# An antibody Fv against a Rhodovulum carboxypeptidase regulatory-like domain-containing protein

The binder covers a largely polar surface of this Rhodovulum protein, where the N-terminal segment lies near an acidic loop and the short helix that follows it.

Target sequence: MQTVVETKNPFDPNAGKYILASGSAQIDGQAFFRQKGGGVVTCAGEQVALAPATPYQQERIQIIYGSVEGGARTTAFGNVPPEIDSRAEAMSRKSVCDADGNFTFRGLAAGDYYVVTRAVWSIGGAPQGGLLSKRIRIRPGEKVRAIIN

Starting design: VH: DVQLQESGPSLVKPSQTLSLTCSVTGDFIIISSWSWIRKFPGNRLEYMGYVRYGGRAYYNPSLKSRISITRDTSKNQYYLDLNSVTTEDTATYYCANRKSEYWGQGTLVTVSA VL: DIVLTQSPATLSVTPGNSVSLSCRASQSDYIVVHWYQQKSHESPRLLIKATSQRISGIPSRFSGSGSGTDFTLSINSVETEDFGMYFCQQDDEYSATFGGGTKLEIK

Binder residues are labelled VH or VL and numbered sequentially along each chain, without an antibody numbering scheme. Each effect described here comes from how a computed structure's interface is rated, and none has been confirmed by experiment. Every trial is made from, and compared with, the best design so far, called the working design.

At the start, VH meets target Gln2, Val4, Glu6 and the loop around Glu83. VL covers target Pro13 and the helix around Arg87 and Glu89. Both chains hydrogen-bond to target Ser86.

## The helix and the loop leading into it

Trial 1 makes VH K99L in CDR-H3, and predicted binding is reduced. Lysine hydrogen-bonds to target Ser86 and the backbone of Ile84, whereas leucine only rests against target Glu83. VL Ala50 gains a contact, but VL Glu93 loses its backbone hydrogen bond to target Asp85. Nonpolar packing seems a poor substitute for the polar bonds, and lysine stays.

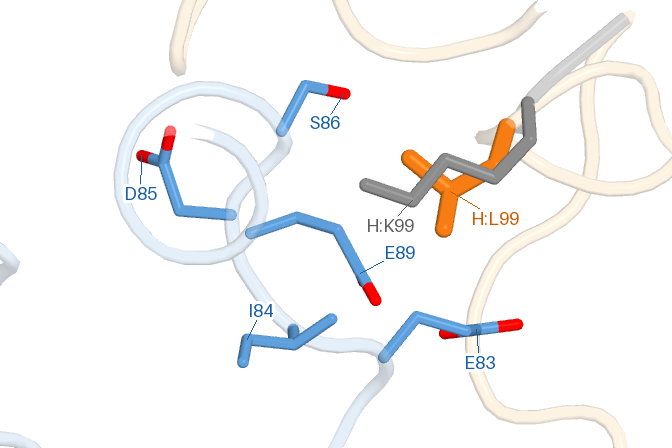
VH K99L near target Glu83, Ile84 and Ser86, with the old side chain gray, the new one orange and target residues blue. Dashes in these pictures mark polar contacts in a single prediction; the discussion ignores those that don't recur across predictions.

Trial 2, VL Y30D in CDR-L1, ranks better and becomes the working design. Tyrosine lies against target Pro13, Arg87 and Met91, and aspartate keeps only Pro13. The pose shifts: VH Ile30 reaches target Val80 and Leu131, and the VH Ser33 backbone bonds to target Glu83, while VH Tyr53 leaves target Val4. The smaller side chain may let the Fv settle differently.

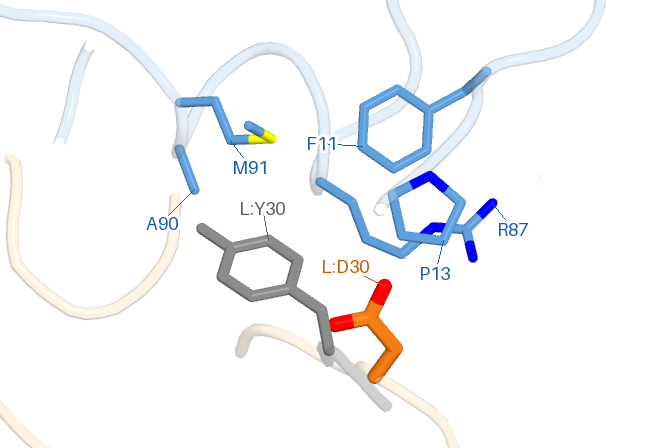
VL Y30D beside target Pro13, Arg87 and Met91.

## The N-terminal segment and the acidic loop

Trial 3 combines VH F28S, VH G54N and VL E93D, and computed binding goes up. VH Ser28 gives up the phenylalanine's packing on target Gln128, Gly129 and Gly130. VH Asn54 hydrogen-bonds to target Glu6, where glycine only grazed Val4. VL Asp93 packs against target Asp85, although their like charges remain close. The pose moves again, bringing VH back onto target Val4 and away from Val80 and Leu131. The new hydrogen bond may contribute, but no mutation is isolated, and all three are carried forward.

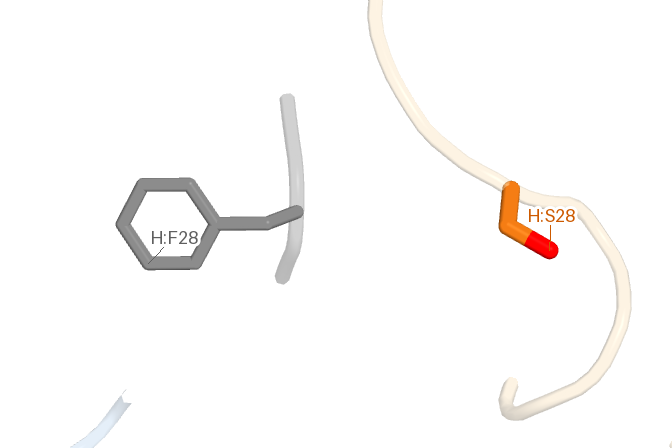
VH F28S, with the old binder laid onto the new pose and no target residue near enough to draw.

With VH I31L and VH A57T in trial 4, predicted binding is improved, and both are kept. VH Leu31 holds target Gln2 but loses Val4, and VH position 57 makes no steady contact with either side chain. Elsewhere, salt bridges form from VH Arg98 to target Glu83 and from VH Lys99 to target Glu89, and the VH Ser33 backbone bonds to target Glu83. These gains plausibly outweigh a lost salt bridge between VH Arg52 and target Glu6, though which mutation brings them about is unclear.

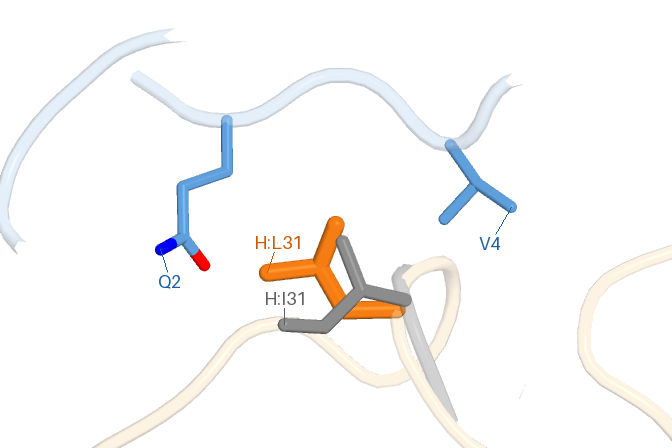
VH I31L next to target Gln2 and Val4.

## The flanks of the site and target Ser86

Trial 5 pairs VH N54G with VL Q53M and ranks far worse. In the working design, VH Asn54 bonds to target Glu6, and VL Gln53 bonds to target Ser92, Lys94 and the Glu89 backbone. The variant cannot be placed reliably, so its contacts are unknown. Removing two hydrogen-bonding amides is a likely cause, but their shares cannot be separated.

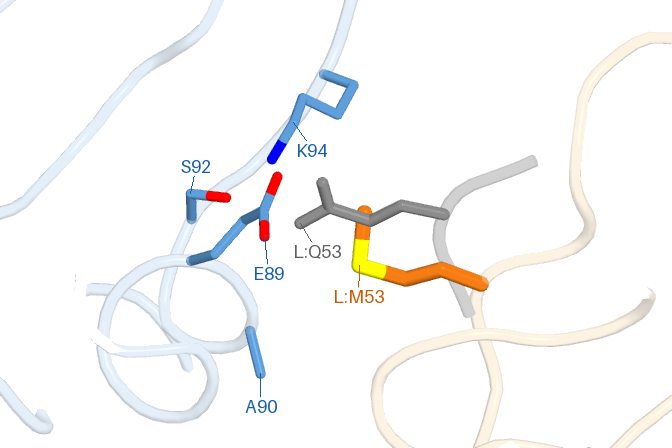
VL Q53M with target Glu89, Ala90, Ser92 and Lys94.

In trial 6, VL I31D sends computed binding sharply down. Isoleucine only brushes target Arg87, and the aspartate variant has no dependable pose. So slight a contact does not explain the loss. A charge beside VL Asp29 and Asp30 might disturb CDR-L1.

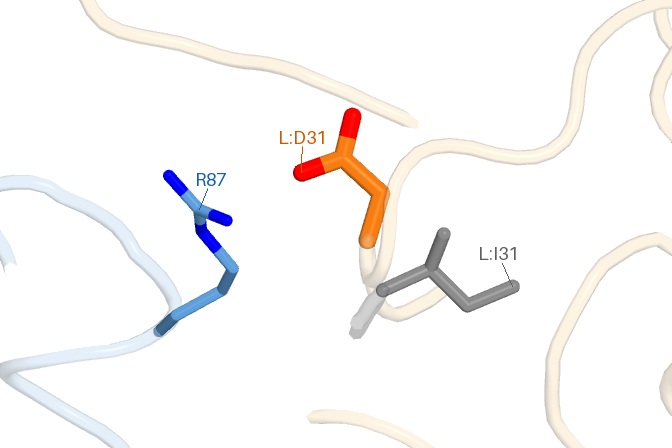
VL I31D near target Arg87.

Trial 7, VH L31I with VL D91S, is predicted to be very harmful. VH Ile31 regains target Val4, but VL Ser91 hardly reaches target Ser86, to which aspartate hydrogen-bonds. VH Lys99 also loses its bond to that serine, and VL Asp30 its backbone bond to target Arg87. Since earlier working designs carry VH Ile31, suspicion falls on the lost aspartate, without proof.

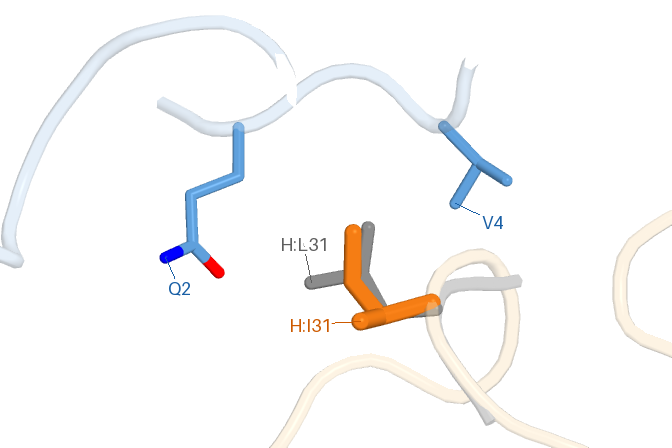
VH L31I alongside target Gln2 and Val4.

Trial 8 introduces VH L31F, VH N54L and VL I31T, and predicted binding is greatly reduced. No trustworthy pose emerges. Phenylalanine adds bulk near target Gln2, leucine cannot reproduce the asparagine's bond to target Glu6, and threonine makes VL position 31 more polar. Any of these could contribute.

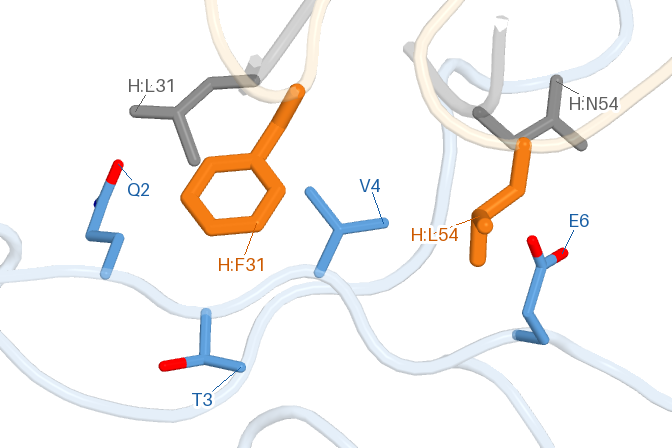
VH L31F and N54L laid onto the earlier design's pose, near target Gln2, Val4 and Glu6.

## The stretch from target Pro82 to Glu89

Computed binding goes down with VH K99I in trial 9. Lysine now packs against target Glu83, bonds to Ser86 and the Ile84 backbone, and pairs with Glu89. Isoleucine keeps only a glancing contact with target Ser86, and VL Ala50 leaves target Glu89. This acidic patch appears to suit a long, positively charged donor.

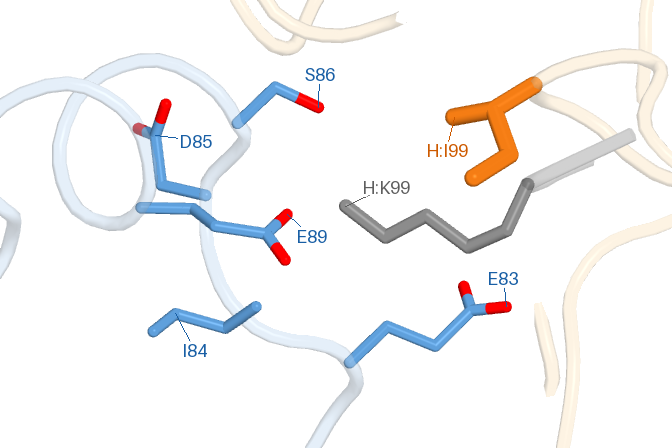
VH K99I among target Glu83, Ile84, Ser86 and Glu89.

Trial 10 brings together VH S32K, VH Y53V and VL V32D, and the variant ranks far worse. VH Ser32 scarcely meets target Glu83, but VH Tyr53 covers target Val4, Glu6 and Pro82 and hydrogen-bonds to Glu6. VL Val32 sits against target Ser86 and Arg87. The new pose is too uncertain to read, so losing the ring or burying a charge are only possible explanations.

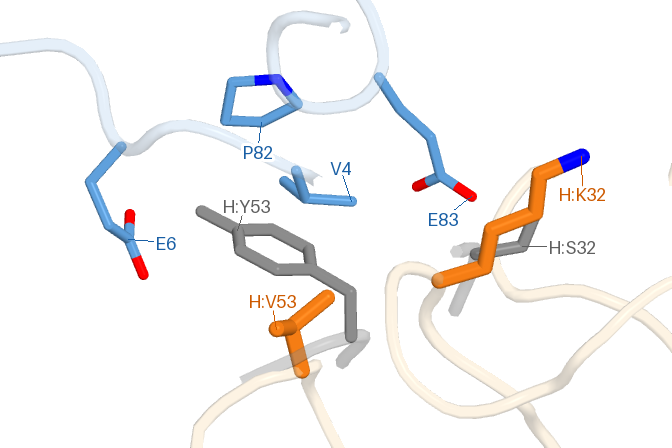
VH Y53V and S32K laid onto the earlier design's pose, near target Val4, Glu6, Pro82 and Glu83.

Trial 11, VL D30S, leaves predicted binding essentially unchanged. Serine keeps the packing on target Pro13 and the backbone bond to Arg87, and adds another hydrogen bond to that arginine. Negative charge thus seems dispensable here, which fits size being the advantage over tyrosine. The working design retains aspartate.

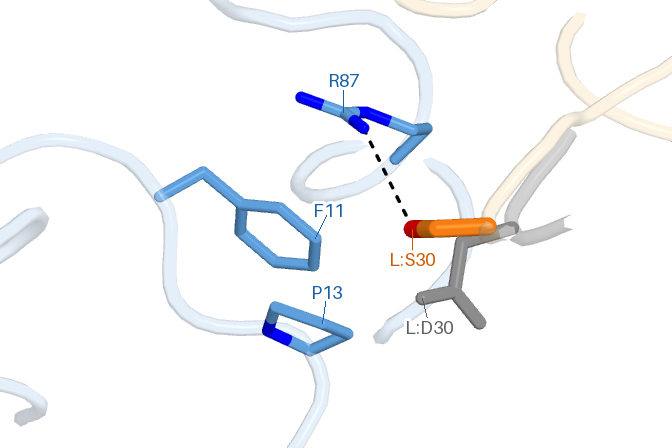
VL D30S beside target Phe11, Pro13 and Arg87.

Trial 12 makes VH K99L in the current working design, and it ranks worse. Leucine just grazes target Ser86 and replaces neither the lysine's hydrogen bonds nor its salt bridge. Packing on target Glu89 passes from VL Ala50 to VL Gln53. Together with trials 1 and 9, this suggests that the charged tip matters.

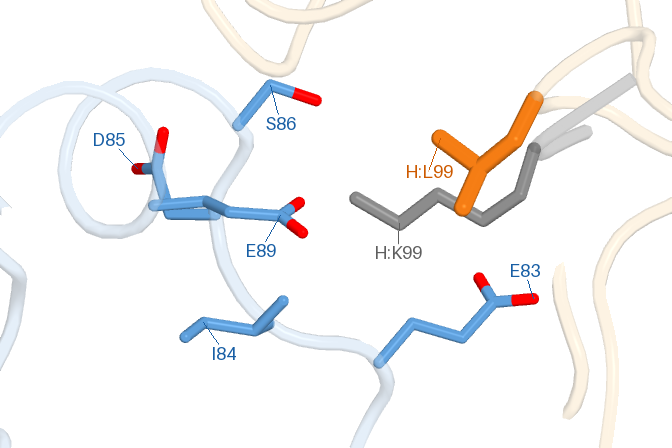
VH K99L among target Glu83, Ile84, Ser86 and Glu89.

VH S32Y in trial 13 is predicted to be harmless, ranking about the same. Tyrosine turns a marginal contact with target Glu83 into packing, and VH Leu31 picks up target Val4. There seems to be room for a ring but no clear reward, so serine stays.

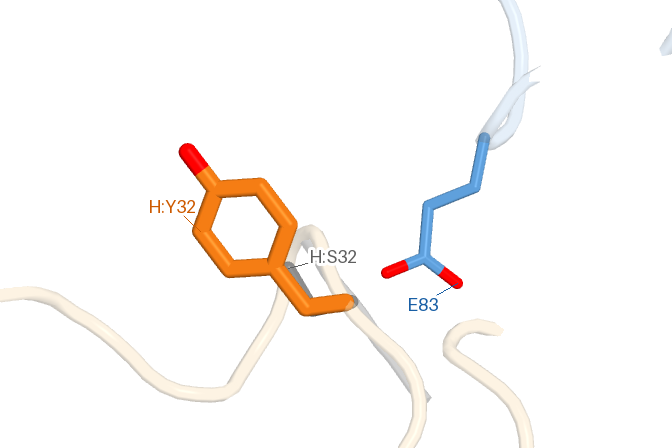
VH S32Y next to target Glu83.

Trial 14 couples VH S33G with VH R98F, and computed binding goes down steeply. Glycine keeps the backbone bond to target Glu83 but loses the serine's side-chain bond, while phenylalanine replaces the salt bridge to that glutamate with packing. VL contacts with target Arg87 and Glu89 also drop away. Taking two polar partners from one carboxylate is probably costly, though neither mutation is tested alone.

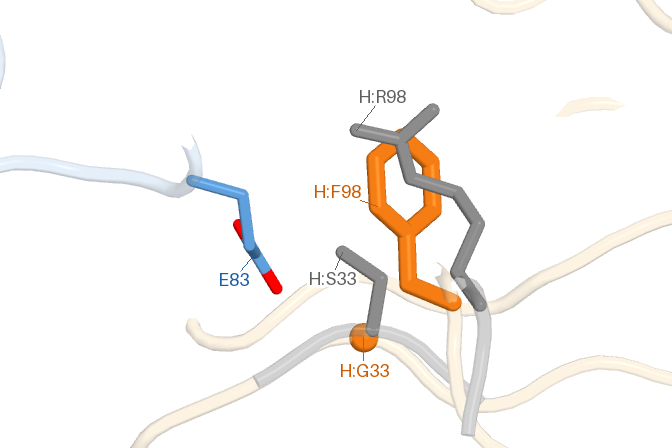
VH S33G and R98F around target Glu83.

## The whole interface

The best design is the one from trial 4. It carries VH F28S, I31L, G54N and A57T with VL Y30D and E93D, ranks far better than the start, and has a confidently predicted interface.

Final design: VH: DVQLQESGPSLVKPSQTLSLTCSVTGDSIILSSWSWIRKFPGNRLEYMGYVRYNGRTYYNPSLKSRISITRDTSKNQYYLDLNSVTTEDTATYYCANRKSEYWGQGTLVTVSA VL: DIVLTQSPATLSVTPGNSVSLSCRASQSDDIVVHWYQQKSHESPRLLIKATSQRISGIPSRFSGSGSGTDFTLSINSVETEDFGMYFCQQDDDYSATFGGGTKLEIK

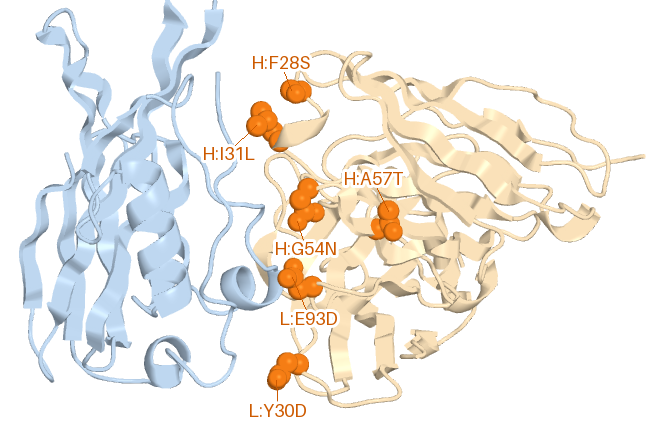
The final complex, with the target pale blue, the binder pale orange and side chains that differ from the start as orange spheres.

The predictions favor a binder that gives the target's acidic loop and helix charged and hydrogen-bonding partners. The clearest case is lysine at VH 99, facing target Ile84, Ser86 and Glu89. Combined mutations give less direct support to VH Arg98 and Ser33 at target Glu83, VL Asp91 at target Ser86, VH Tyr53 and Asn54 at target Glu6, and VL Gln53 at target Ser92 and Lys94.

They also favor a small polar residue at VL 30, followed by hydrophobic Ile31 and, less certainly, Val32, while VH 32 accepts serine or tyrosine. They disfavor aliphatic replacements at VH 99, aspartate at VL 31, and combinations that strip polar partners from target Glu6, Glu83 or Ser86.